A tryptophan sits amid a patch of nonpolar side chains on bacterial holo-[acyl-carrier-protein] synthase, with arginine-rich helices and a loop close by. That surface is the target for a 68-residue helical minibinder. All structures and binding effects described here are a model's predictions, and none has been measured.

The target's sequence: MILGMGSDLIDIRRIEKSIERHGDRFTARCFTQIEQQRSDARRNRAASYAKRFAAKEACAKALGTGIARGVFWREMGVVNLDGGKPTMELTGRAAEHLAGLTPDGMTARIHLTITDDYPLAQAFVIIEAV

The starting binder's sequence: DKEKERIKKEAFAKIKELKKKYSNVSDELFQEMLDQVEFMADFYSPERLYRTASSWIAHKGADVKANQ

The two are predicted to dock like this:
């Protein structure tokens, strides 16, 4: 059963400007350590952050909260499964909202896809209960 | 541009005043919120910034009260 879905489209150049303006304060506050390690290793660092920013926005839409109701940016982290497939790991208030959406006796699964084609980055999130 | 900057400054001032209503929220948590608002200003309108900040601090404030 689908619990929610969301998408987001972002201009990578806005992420570039934010990184230039705020430096590591932006990336450290808004992205998990795993996301920073992954993105800082990429040749196109800003595109990697932009895809993850879009993933968080898409996830918040799928939760039905938006980036609001106590949900901080770092509580929605992009991680990779075995074989490199991306998904989301939720903590804190984001995880609580997900638990509240999930019917008793079921397990939530998050499906994430991310892509970029300069200057755009895009993410789609589907949350299902199984 | 000058009008947009004035509106943004006013929104930040209102957001900083939220600490008075939610004095039970730690300085550290409030600063974490302010940092995120600063960065979101590159992406969101001033009106959205205030609504988001208000929603964040209200939910965090409720958590602190519930645990007392």

Residues belong to the binder unless attributed to the target. At the start, the binder's second helix lies along the target's helical residues from R14 to C30 and reaches its tryptophan, W73, while the third helix meets the target's loop from I67 to F72. Each candidate is made from, and compared with, the best design so far, called the template.

Is the D35->Y candidate expected to keep, gain or lose binding? It is likely to lose binding. D35, in the second helix, forms salt bridges with target R25 and R29. Tyrosine still rests against target R29 but has no charge to offer, and neighboring Q36 loses its contacts with target R29 and W73. The missing charge pairing is the probable cause.

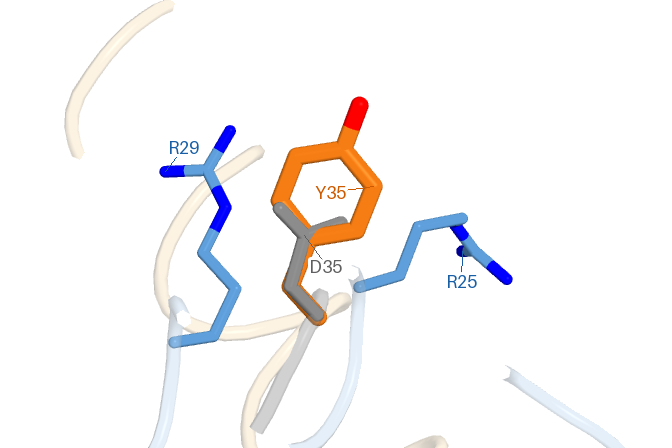
D35->Y beside target R25 and R29, with the old side chain in gray, the new one in orange and target residues in blue. The close-ups each come from a single predicted structure, whose polar contacts are dashed; the text follows the consensus of the predictions, so the two can differ.

Should F39->L + S55->D be a priority when choosing binders to make? No, predicted binding falls. F39, in the second helix, nestles among target H22, R25, F26, R29 and C30, and the smaller leucine no longer reaches the cysteine. In the third helix, aspartate keeps serine's hydrogen bond to the backbone of target R69 and adds some packing. L29 and E32 both leave target F72. Looser packing along the second helix may be responsible, though neither mutation is tested alone.

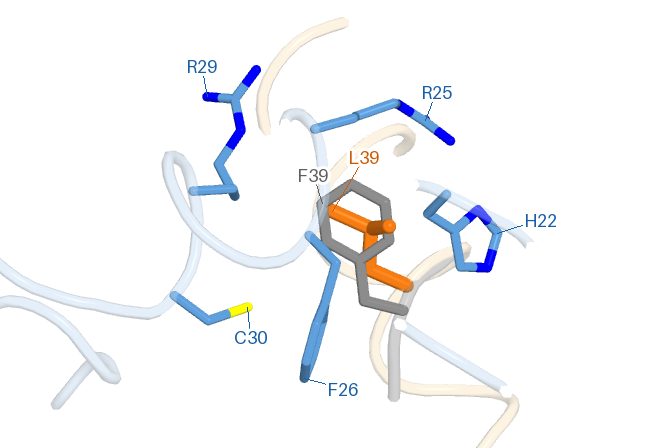
F39->L among target H22, R25, F26, R29 and C30.

Could K60->R cost the binder some of its grip? No, the modelled grip stays about the same. At this third-helix position, either side chain hydrogen-bonds to the backbone of target G70, lies against target F72 and pairs with target E75. Arginine also approaches the like charge of target R93, and small gains and losses elsewhere appear to cancel. The template keeps its lysine.

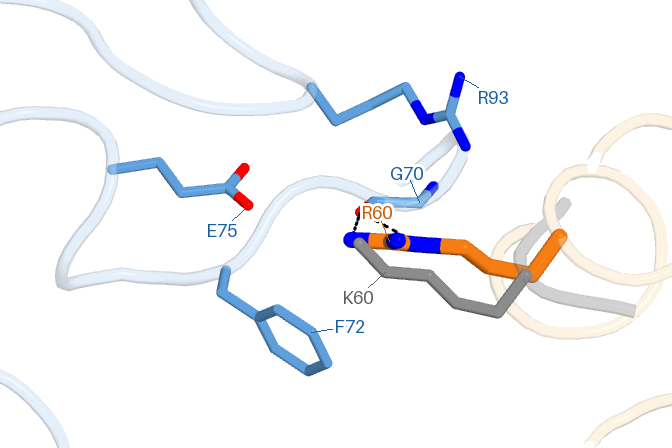
K60->R with target G70, F72, E75 and R93.

Is M33->E + F43->E likely to harm binding? Yes, the predicted harm is severe. M33 only grazes target F72, but F43, at the end of the second helix, fills a pocket lined by target I10, R14, I15, S18, F26 and F53. Burying a charge in such greasy surroundings is probably costly. The candidate cannot be placed reliably on the target, however, so its new contacts are unknown and the blame cannot be divided.

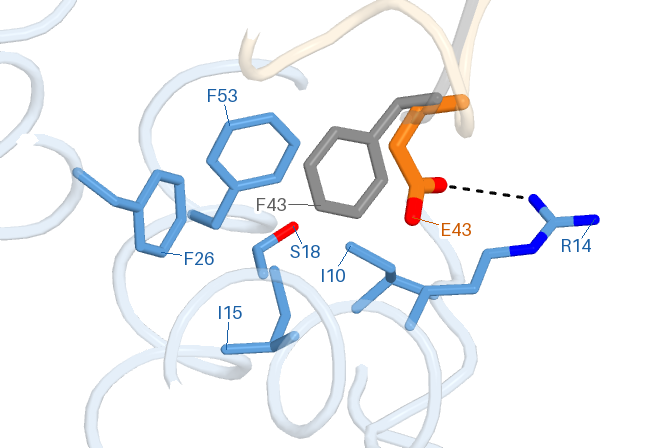
F43->E with target I10, R14, I15, S18, F26 and F53.

What is the verdict on E32->W + D42->Q? Strongly detrimental, by prediction. In the template's second helix, E32 leans on target R29 and F72, while D42 hydrogen-bonds to target S18 and H22 and pairs with target R21. Again no trustworthy bound arrangement emerges. Removing acids that face a positive surface is a plausible cause, as is the bulk of tryptophan.

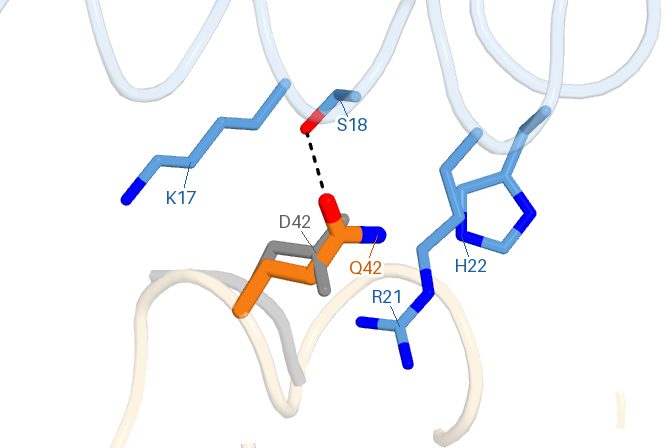
D42->Q near target K17, S18, R21 and H22.

Does S45->P give the target a stronger partner than the template? Yes, a stronger one is predicted. Position 45 lies in the loop between the second and third helices, where neither residue makes lasting contact with the target. Elsewhere, E38 gains a hydrogen bond to target H22 and H59 packs more widely, while some contacts vanish, including the salt bridge from R48 to target E57. These exchanges do not clearly explain the gain; proline may stiffen the turn in a useful shape. S45->P joins the template.

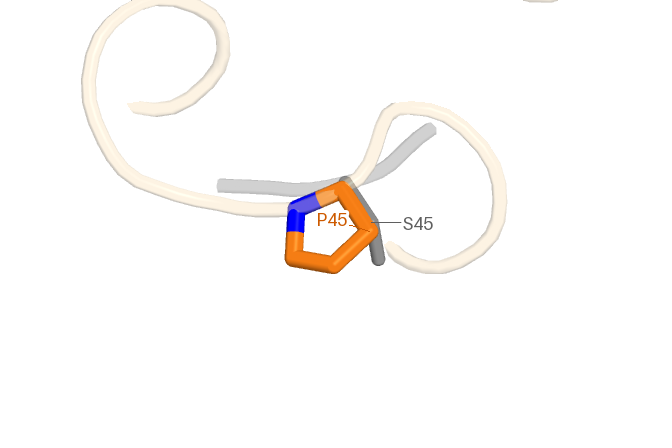
S45->P, with no target residue near enough to be drawn.

Would Q31->V + M40->R be expected to keep, gain or lose binding? It is likely to lose a great deal. Both sites are in the second helix. Q31 has no lasting contact, and valine only brushes target R29. M40 rests on target W73; arginine keeps that contact and reaches target I67, while W56 loses its packing against target I67 and A68. A charge in this nonpolar patch may unsettle the neighboring helix, although valine, a poor helix former, could contribute.

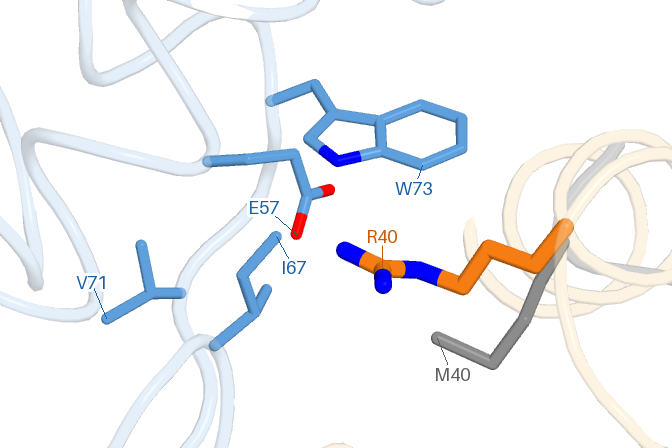
M40->R with target E57, I67, V71 and W73.

Does F30->Q + H59->N deserve priority among the binders to make? Yes, predicted binding rises sharply. H59, in the third helix, lies against target R69, G70 and R93. Asparagine stays against target R69 and adds a hydrogen bond to the backbone of target A68, and a short amide is well suited to such exposed loop backbone. Position 30, in the second helix, has no lasting contact before or after, yet nearby E28 gains a salt bridge with target R29 and L29 returns to target F72. Either mutation could drive the gain, and both enter the template.

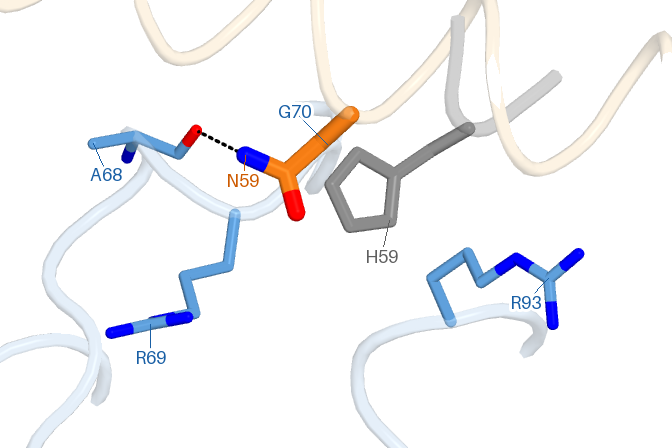
H59->N beside target A68, R69, G70 and R93.

Could M40->F + F43->L weaken the binder's hold? Yes, the modelled hold loosens greatly. In the current template M40 touches target I67 and W73, whereas phenylalanine touches only the tryptophan. Leucine at 43 stays in the pocket and picks up target W73, but loses target I10 and S18. Both replacements are nonpolar, which suggests that shape matters here as well as greasiness.

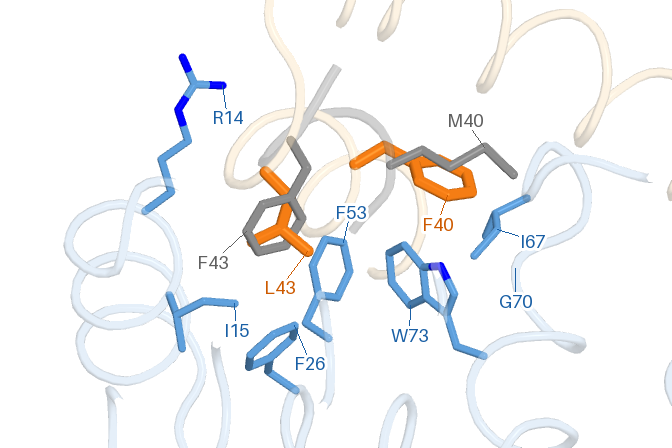
F43->L + M40->F with target R14, I15, F26, F53, I67, G70 and W73.

Is E32->F + F43->Y likely to be harmful? Yes, it is predicted to be very harmful. E32 by now forms salt bridges with target R29 and R74; phenylalanine preserves its packing but gives up those bridges, and the one from E28 to target R29 also goes. Tyrosine at 43 keeps most pocket contacts and hydrogen-bonds to target S18 and the backbone of target R14. The new bonds apparently fail to repay the lost charge pairing, the cost of burying a hydroxyl, or both.

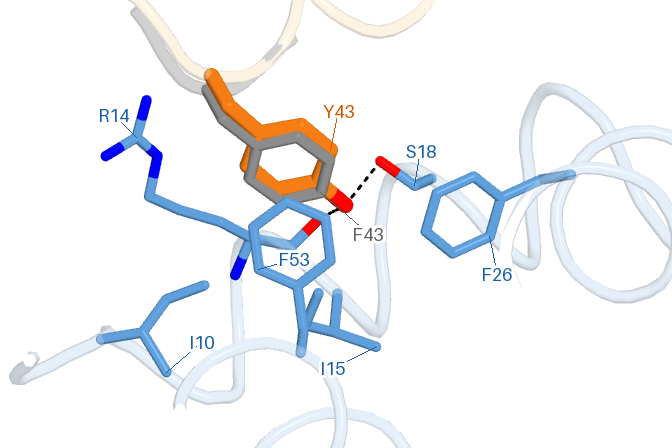
F43->Y among target I10, R14, I15, S18, F26 and F53.

And the verdict on W56->F + D63->E? Beneficial, as computed. Both lie in the third helix. Phenylalanine still sits against target G70 and F72, giving up tryptophan's packing on target A68 and its hydrogen bond to the backbone of target V71. Glutamate retains the salt bridge to target R93. Meanwhile M33 meets target F72, S55 meets target A68, and Q36 regains its bond to the backbone of target W73. The smaller ring may let its neighbors settle closer, though the longer acid could also help. The template takes both.

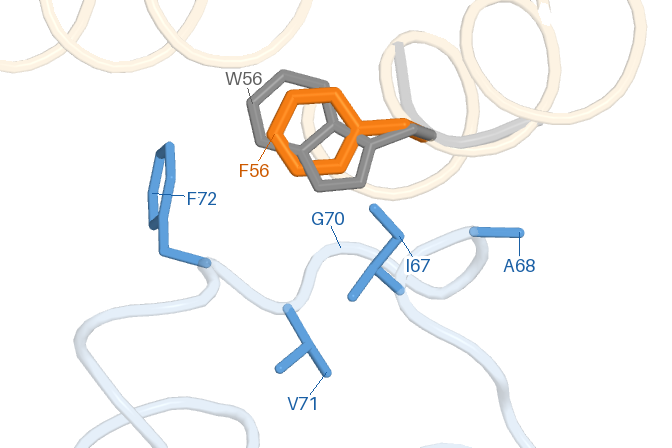
W56->F beside target I67, A68, G70, V71 and F72.

Is D42->E + F56->L expected to keep, gain or lose binding? It is likely to lose some. Glutamate maintains the salt bridge with target R21 but drops the hydrogen bonds to target S18 and H22, which seem to suit aspartate's shorter reach. Leucine still touches target G70 and F72, but the main-chain hydrogen bond between position 56 and target A68 disappears. Either loss could account for the decline.

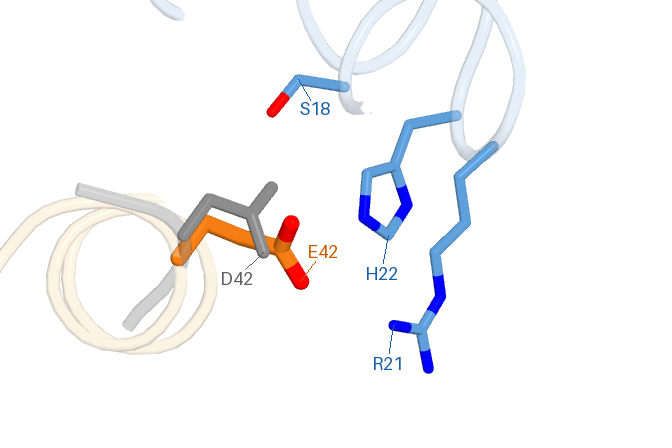
D42->E with target S18, R21 and H22.

Should D35->R be high on the list to make? No, predicted binding falls steeply. The salt bridges to target R25 and R29 give way to a positive charge beside target R29, and E28 and E32 lose their own bridges to that arginine. Together with the earlier tyrosine, this suggests that removing the negative charge hurts and reversing it adds repulsion.

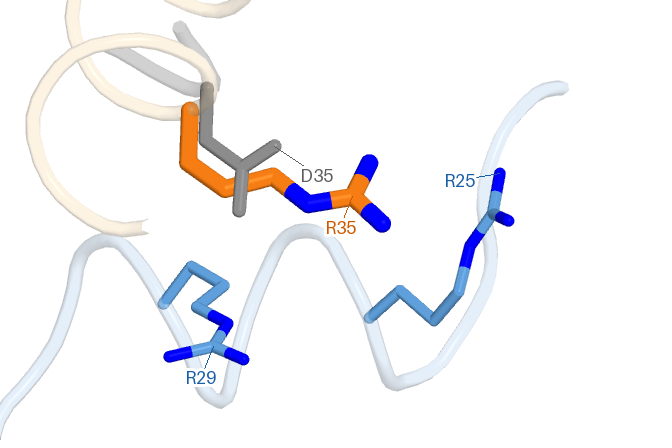
D35->R beside target R25 and R29.

Might F39->V + F43->Y cost the binder some grip? Yes, the computed grip is much looser. Valine touches target F26, C30, F53 and W73 but lacks the ring's contacts with target H22, R25 and R29. Tyrosine again makes its hydrogen bonds, this time losing target F26. Its presence in another poor candidate casts suspicion on the hydroxyl, although a second mutation accompanies it each time.

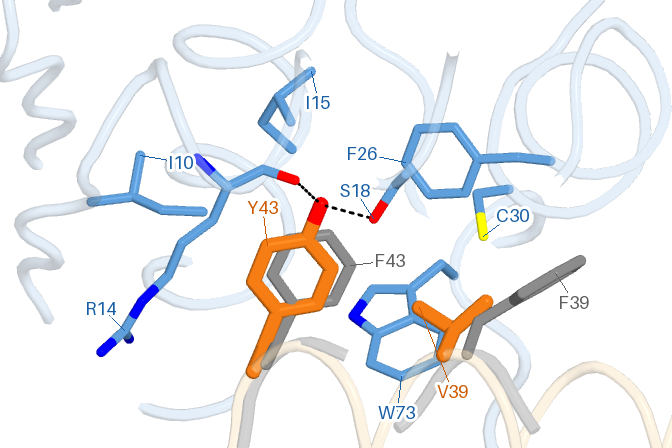
F43->Y + F39->V with target I10, R14, I15, S18, F26, C30 and W73.

Is binding likely to suffer from E28->D + M33->R? Yes, it is expected to suffer badly. Early in the second helix, E28 bridges to target R29, which the shorter aspartate scarcely reaches. Arginine takes over methionine's contact with target F72, while E32 loses its own. The shortened acid and the added positive charge near an arginine-rich surface are both plausible causes.

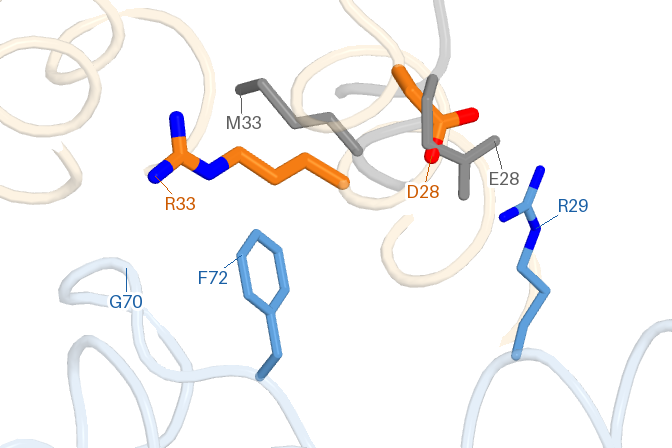
M33->R + E28->D with target R29, G70 and F72.

What verdict does Q36->G + S55->F receive? Highly detrimental, in the model. Q36, midway along the second helix, hydrogen-bonds to the backbone of target V71 and W73 and lies against target F72 and W73. Glycine leaves only faint contact and may also weaken the helix. Phenylalanine at 55 stays against target A68 but lacks serine's hydrogen bond to its backbone. Both mutations remove bonds to the target's main chain, which probably explains the drop.

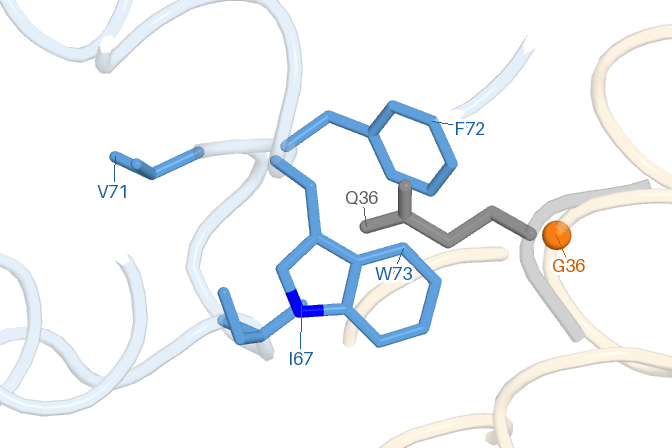
Q36->G near target I67, V71, F72 and W73.

Would Q36->I + F39->L offer the target a stronger partner? No, a far weaker one is predicted. Isoleucine touches target R29 and W73 but cannot reproduce glutamine's hydrogen bonds. Leucine at 39 loses target C30, as it did before, along with target W73. Y44 picks up contacts with that tryptophan, apparently too little to compensate.

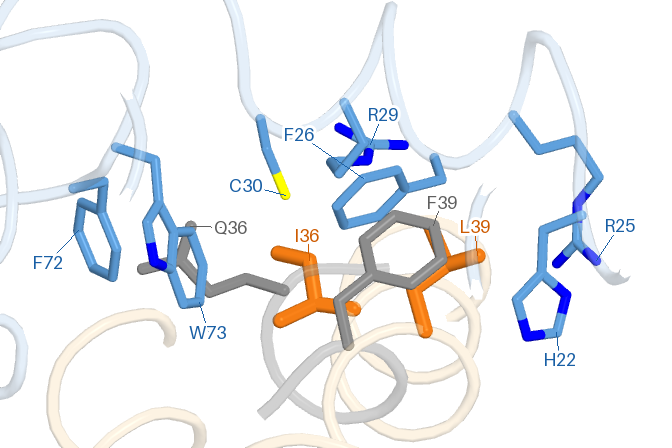
F39->L + Q36->I with target H22, R25, F26, R29, C30, F72 and W73.

Should M33->F + Y44->R be expected to keep, gain or lose binding? It is likely to lose heavily. Phenylalanine at 33 only skims target F72, where methionine sits firmly. Y44, in the binder's loop, hydrogen-bonds to target E57 and lies against target I67. Arginine forms a salt bridge with target E57 but loses the packing, and R48 loses its own bridge to that glutamate. The new charge pair thus seems merely to replace an existing one.

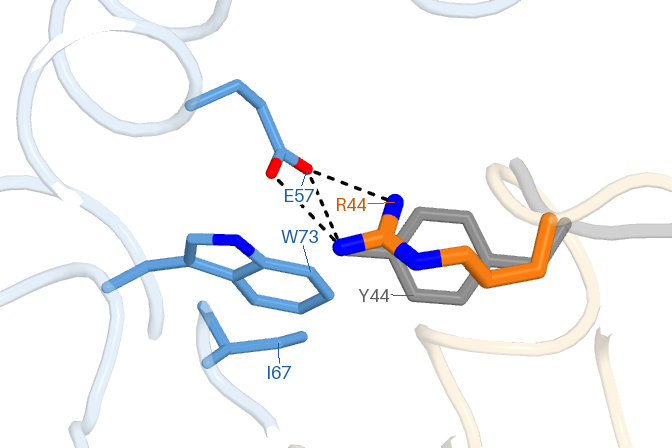
Y44->R with target E57, I67 and W73.

The best design overall carries F30->Q + S45->P + W56->F + H59->N + D63->E. It is predicted to bind far better than the starting binder, and its interface is modelled with confidence.

Its sequence: DKEKERIKKEAFAKIKELKKKYSNVSDELQQEMLDQVEFMADFYPPERLYRTASSFIANKGAEVKANQ

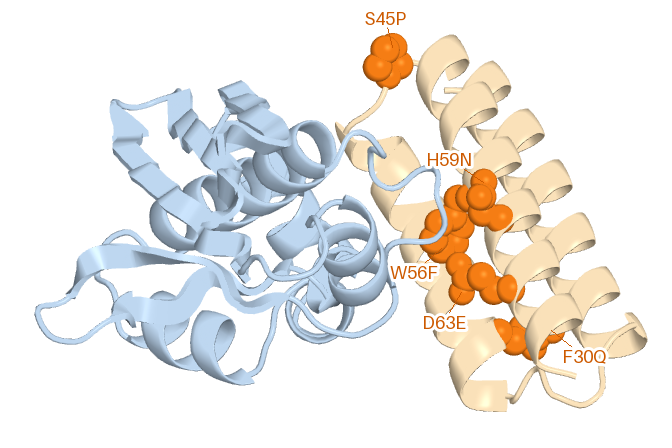
The whole final complex, with the target in pale blue, the binder in pale orange and the side chains that differ from the start as orange spheres.

The predictions favor a binder with a closely fitted nonpolar center: F43 in the pocket around target I10, I15, F26 and F53, F39 reaching target C30 and W73, and M40 against target I67 and W73. Around it they favor acids facing the target's arginines. The clearest case is D35, paired with target R25 and R29. Support for E28, E32 and the short D42, as for the central residues, comes from paired mutations and is less certain.

Along the target's loop, the favored design bonds to exposed backbone through Q36, S55 and N59, covers target F72 with M33 and F56, and sets Y44 against target E57 and I67. Lysine and arginine appear interchangeable at 60, and an acid at 63 pairs with target R93. Positions away from the interface also deserve attention, since proline at 45 improves predicted binding by itself.

The predictions argue against removing or reversing the charge at 35, putting charges into the nonpolar center, shrinking the rings at 39 and 43, adding a hydroxyl at 43, and giving up the backbone hydrogen bonds made by Q36. A new hydrogen bond or salt bridge should always be weighed against the contacts it displaces.